Designing a minibinder against a glutathione peroxidase from Bacilli

Target, glutathione peroxidase: MPNLYDFTVKAQDGSDISLVDYKEKVVLVVNTATKCGLTPQYQALQALYDTYHDKGFEVLDFPCNQFLNQAPGDAEEINHFCSLTYHTTFPRFAKIKVNGKDADPLFTWLKEEKSGPLGKRIEWNFTKFLIDQNGQVIKRYSSKTDPKLIEEDLKALLG

Starting binder: DDDEDEEDLEEAIIRYAKEVKYPDFDDLGEAIDELFRRIFRLAKRRGKDVTEDDLDDELDDLLDEGDVSLVRIADRLREFVR

All structures and changes in binding described here were predicted by computer, and none was measured.

With p.Leu28Val in the binder, recognition of the target was predicted to continue essentially unaltered. Leu28, in helix 2, lay against the target's Leu68 and Trp124, and the smaller valine still reached both. This hydrophobic patch apparently did not need the full length of leucine. The starting design was kept.

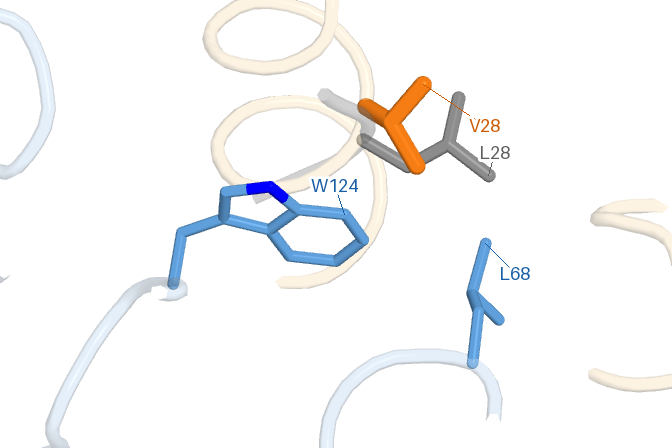
The p.Leu28Val site with target Leu68 and Trp124, showing the old side chain in gray, the new one in orange and target residues in blue. These views use one predicted model apiece and draw its polar contacts as dashes; the text follows the consensus of the predictions, so the two can differ.

According to the prediction, the p.Phe25Met variant bound better than the starting design. Phe25, in helix 2, had no stable contact with the target, whereas methionine grazed target Leu68 and Trp124, and the binder's Asp26 gained a contact with target Gly37. A flexible side chain may have settled beside the patch more easily than a rigid ring, although such light contacts explain little. This became the best design so far.

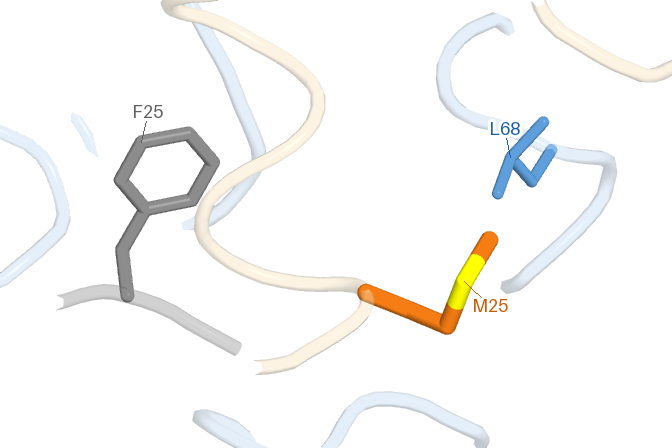
The p.Phe25Met site with target Leu68, the old binder superimposed on the new pose.

What p.Glu52Tyr + p.Asp53Leu did to predicted binding was weaken it greatly. In helix 3, Glu52 had rested on target Arg121 and hydrogen-bonded to its backbone, while Asp53 lay against target Gly100 and Lys101. The variant could not be placed reliably on the target, so its new contacts were unknown. Putting bulky, uncharged groups in place of acids probably spoiled the match to this basic surface, but neither mutation was tested alone. Both were dropped.

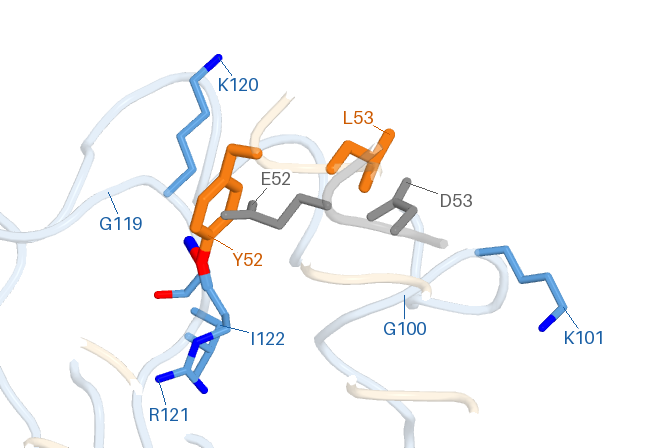
The p.Glu52Tyr + p.Asp53Leu sites with nearby target residues, including Gly100, Lys101 and Arg121.

In the model, p.Phe36Tyr + p.Leu63Tyr looked like neither a better nor a worse binder than the best design so far. Tyr36 leaned on target Arg121 as phenylalanine had. Tyr63, in helix 3, kept leucine's contacts with target Gln66 and Leu68 and its backbone hydrogen bond to target Asn69. Elsewhere, binder Gly29 and Asp64 gained hydrogen bonds, while binder Asp56 lost its salt bridge to Arg121. The gains and losses may have cancelled, and the pair was not kept.

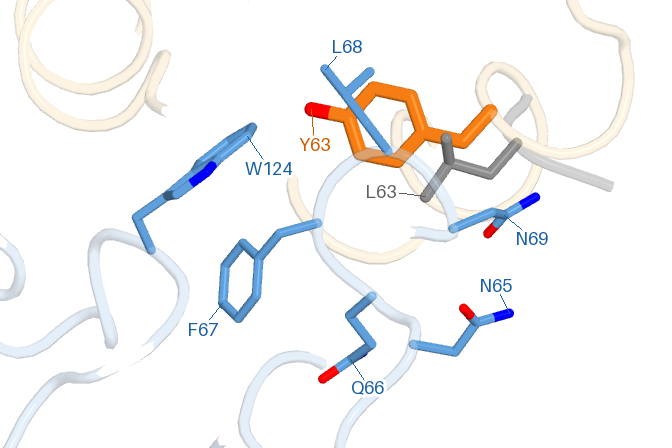
The p.Leu63Tyr site with target Asn65 through Asn69 and Trp124.

In the p.Asp24Glu + p.Asp57Gly variant, the computed interaction with the target was severely weakened. Asp24 sat in a loop without lasting target contacts, but Asp57, in helix 3, had lain against target Lys101 and hydrogen-bonded to its backbone. No trustworthy arrangement of the new complex emerged. Glycine removes the carboxylate and tends to destabilize helices, which makes position 57 the likelier cause, though the pair cannot establish that. Neither mutation was retained.

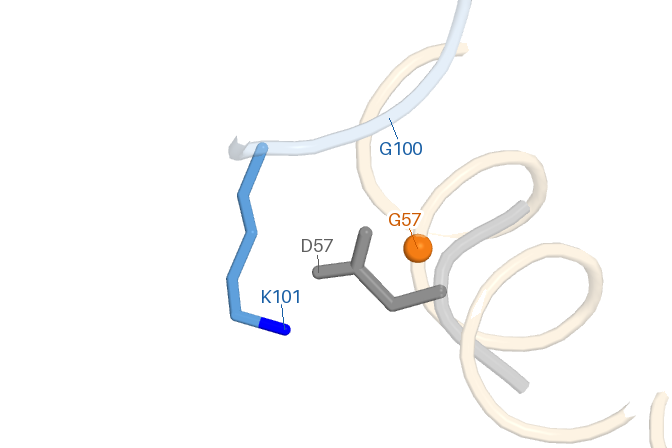
The p.Asp57Gly site with target Gly100 and Lys101.

For the modelled complex, p.Leu28Phe was an affinity-neutral change. The ring covered target Leu68 and Trp124, just as leucine and valine had, suggesting that this position accepted hydrophobic side chains of quite different sizes. Leu28 stayed.

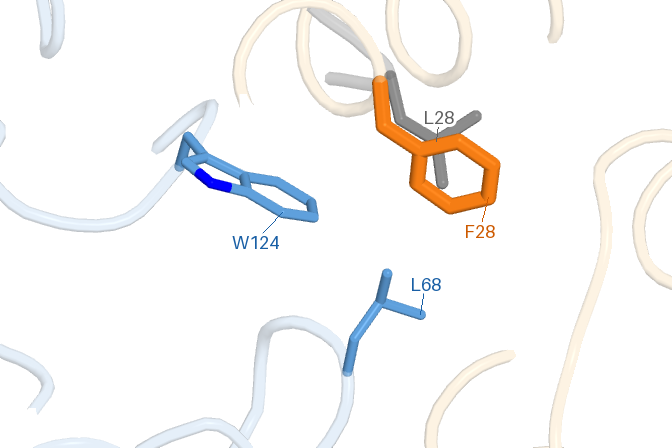
The p.Leu28Phe site with target Leu68 and Trp124.

With p.Leu63Gln, recognition of the target was predicted to improve. Leucine had nestled against target Gln66 and Leu68, with its own backbone bonded to target Asn69. Glutamine still touched Leu68 but now hydrogen-bonded to the backbone of Gln66 and Leu68. Its amide can both donate and accept hydrogen bonds, so it probably satisfied exposed backbone groups in this target loop as neither leucine nor tyrosine had. The mutation was carried forward.

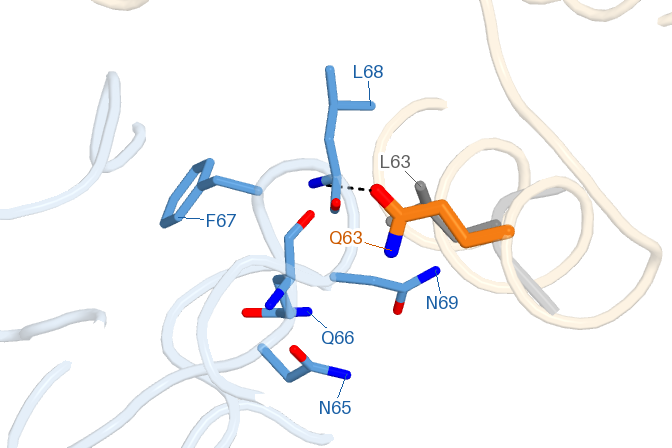
The p.Leu63Gln site with target Asn65 through Asn69.

The prediction had p.Tyr22Pro + p.Asp33Asn binding better than the best design so far. Loop position 22 made no persistent target contact before or after. In helix 2, Asn33 kept aspartate's contact with target Leu118 and replaced its salt bridge to target Arg121 with a hydrogen bond. Proline may have stiffened the loop, or a neutral amide may have sat more comfortably beside a leucine, but the credit could not be divided. Both mutations were kept.

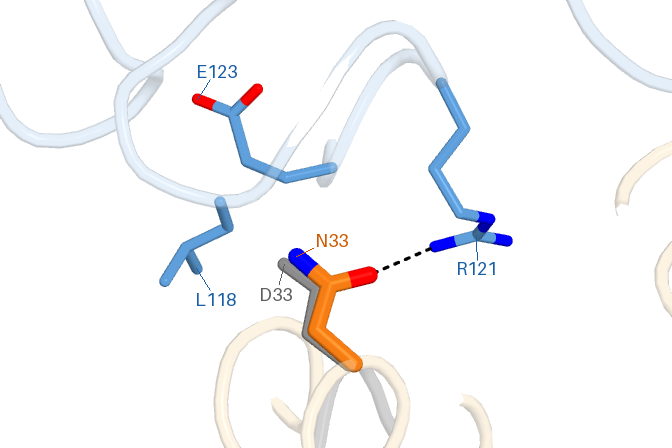
The p.Asp33Asn site with target Leu118, Arg121 and Glu123.

What p.Val68Arg did to computed binding was leave it about as it was. The binder's Val68, in a loop, had touched the target's Leu68, and arginine hydrogen-bonded to that residue's backbone instead. Binder Asn33 shifted from target Leu118 to Glu123, while binder Leu28 and Ile32 came off target Trp124. The contacts seem to have been rearranged without net benefit, and valine remained.

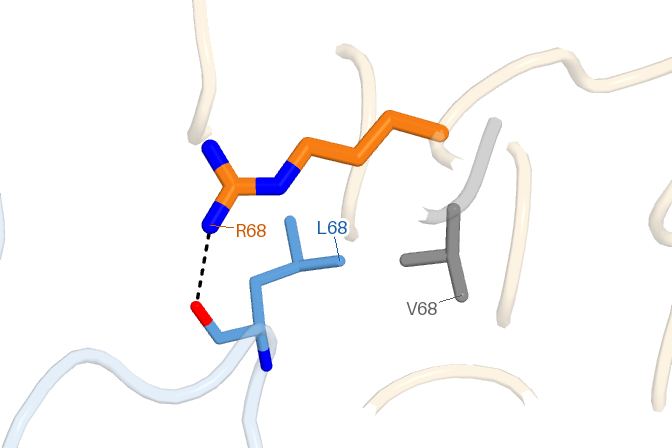
The binder's p.Val68Arg site with the target's Leu68.

The p.Asp26Ser + p.Asn33Leu variant looked, in the prediction, like a worse binder than the best design so far. Asp26, in helix 2, had made a backbone hydrogen bond to target Gln70, whereas serine lay against target Leu38 and Lys144. Leu33 touched target Leu118 and Arg121 but lacked asparagine's hydrogen bond to the arginine. Trading hydrogen bonds for simple packing plausibly caused the decline, though either position could have been responsible. The pair was discarded.

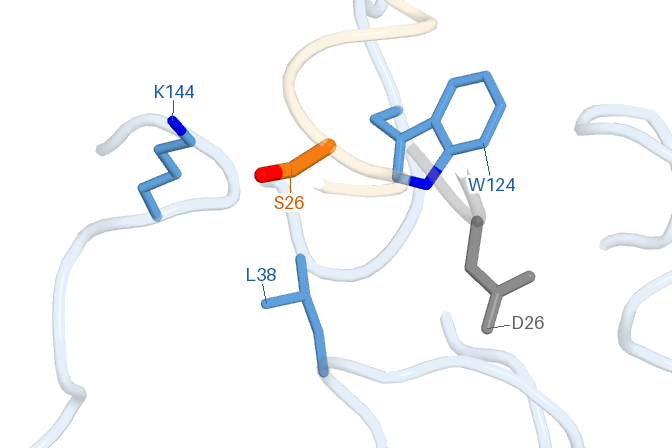
The p.Asp26Ser site with target Leu38, Trp124 and Lys144, the old binder superimposed on the new pose.

In the p.Asp27Glu variant, the modelled interaction was strengthened. Asp27, in helix 2, had touched and hydrogen-bonded to target Trp124, yet glutamate made no lasting contact at all. Binder Leu28 and Ile32 also left Trp124, with Ile32 moving onto target Leu68, and binder Asn33 exchanged target Leu118 for Glu123, bonding to its backbone. The helix may have found a better seat, but a similar shift had not helped p.Val68Arg, so the contacts did not fully explain the gain. This became the best design so far.

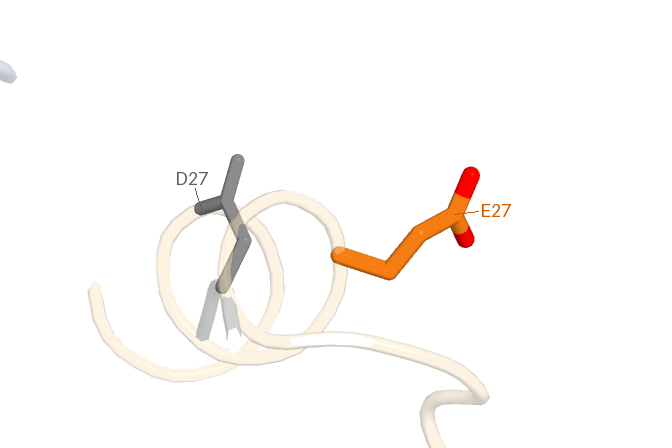
The p.Asp27Glu site, with the old binder superimposed on the new pose and no target residue near enough to draw.

For the binder in the complex, p.Asp24Thr was predicted to be affinity-neutral. Neither side chain at this loop position engaged the target, and Asp24 stayed. The tolerance fitted the idea that the earlier large loss came from p.Asp57Gly, although threonine was no direct test of glutamate.

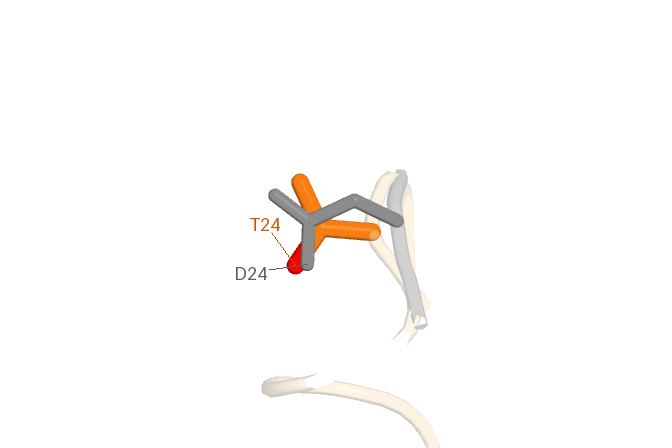
The p.Asp24Thr site, with no target residue near enough to draw.

With p.Asp2Glu, recognition of the target was expected to remain much the same. The mutation preserved the charge at a helix 1 position where neither residue had a steady target contact. It was not adopted.

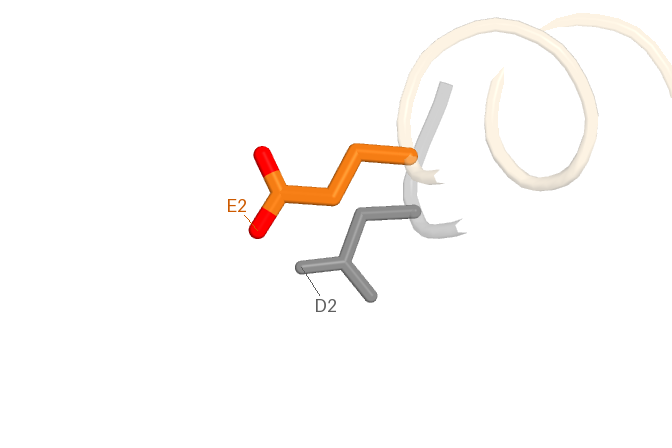
The p.Asp2Glu site, with no target residue close enough to show.

Tried again on the design now carrying Glu27, p.Val68Arg was predicted to bind about as well as the best design so far. Valine by then only brushed target Leu68, and arginine again bonded to that residue's backbone. Binder Gln63 gained hydrogen bonds to target Asn69 and the backbone of Asn65 but lost its bond to the backbone of Gln66. This again resembled an even exchange, and valine was kept.

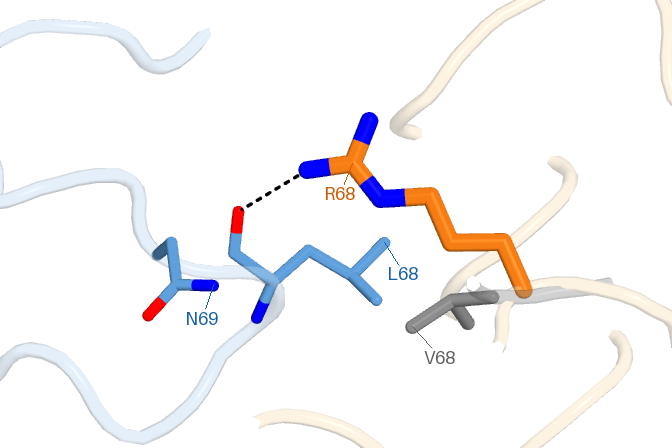
The binder's p.Val68Arg site with target Leu68 and Asn69.

What p.Gln63Leu did to predicted binding was weaken it. Leucine still touched target Leu68, but its side chain could not hydrogen-bond to the loop's backbone. Nearby, binder Asp60 lost its packing against target Gln66 and its salt bridge to target Lys97. The reversal supported the inference that the amide mattered here, and Gln63 stayed.

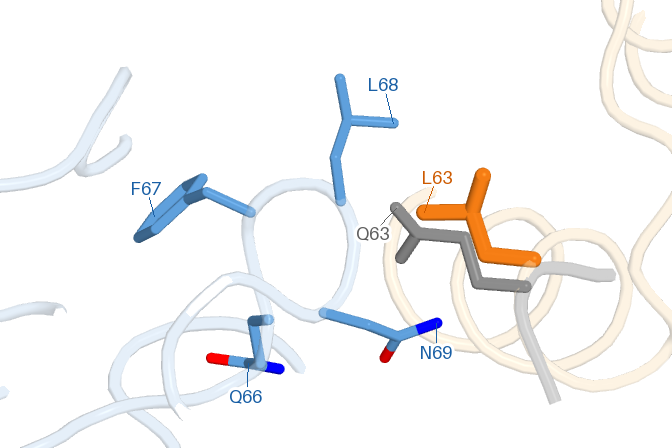
The p.Gln63Leu site with target Gln66 through Asn69.

The best design overall carried p.Tyr22Pro + p.Phe25Met + p.Asp27Glu + p.Asp33Asn + p.Leu63Gln. It was predicted to bind far better than the starting design, with a confidently modelled interface.

Final binder: DDDEDEEDLEEAIIRYAKEVKPPDMDELGEAINELFRRIFRLAKRRGKDVTEDDLDDELDDLQDEGDVSLVRIADRLREFVR

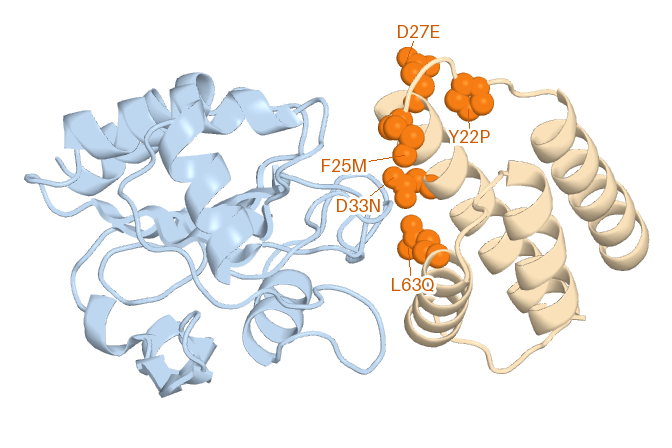
The whole final complex, with the target in pale blue, the binder in pale orange and side chains that differ from the start as orange spheres.

Against this target, the predictions favored an acidic face on binder helix 3, where Asp53, Asp54, Asp56, Asp57 and Asp60 met the basic region around target Lys97, Lys101 and Arg121. They also favored glutamine at binder position 63, bonding to the backbone of target Gln66 and Leu68. On helix 2, hydrophobic Met25, Leu28 and Ile32 gathered around target Leu68, with methionine preferred to phenylalanine at 25 and size mattering little at 28. Binder Asn33 and Phe36 held target Arg121, while binder Glu30 and Arg37, never mutated, formed salt bridges with target Lys144 and Glu123, respectively. Binder Glu27 was preferred despite lacking a steady contact, and Pro22 and Asn33 were supported only as a pair.

The predictions argued against leucine at 63 and, on the evidence of paired mutations, against stripping acids from helix 3 or combining Ser26 with Leu33. Overall, they favored hydrophobic cover for target Leu68, surrounded by side chains that matched the charges and backbone groups of the target's loops.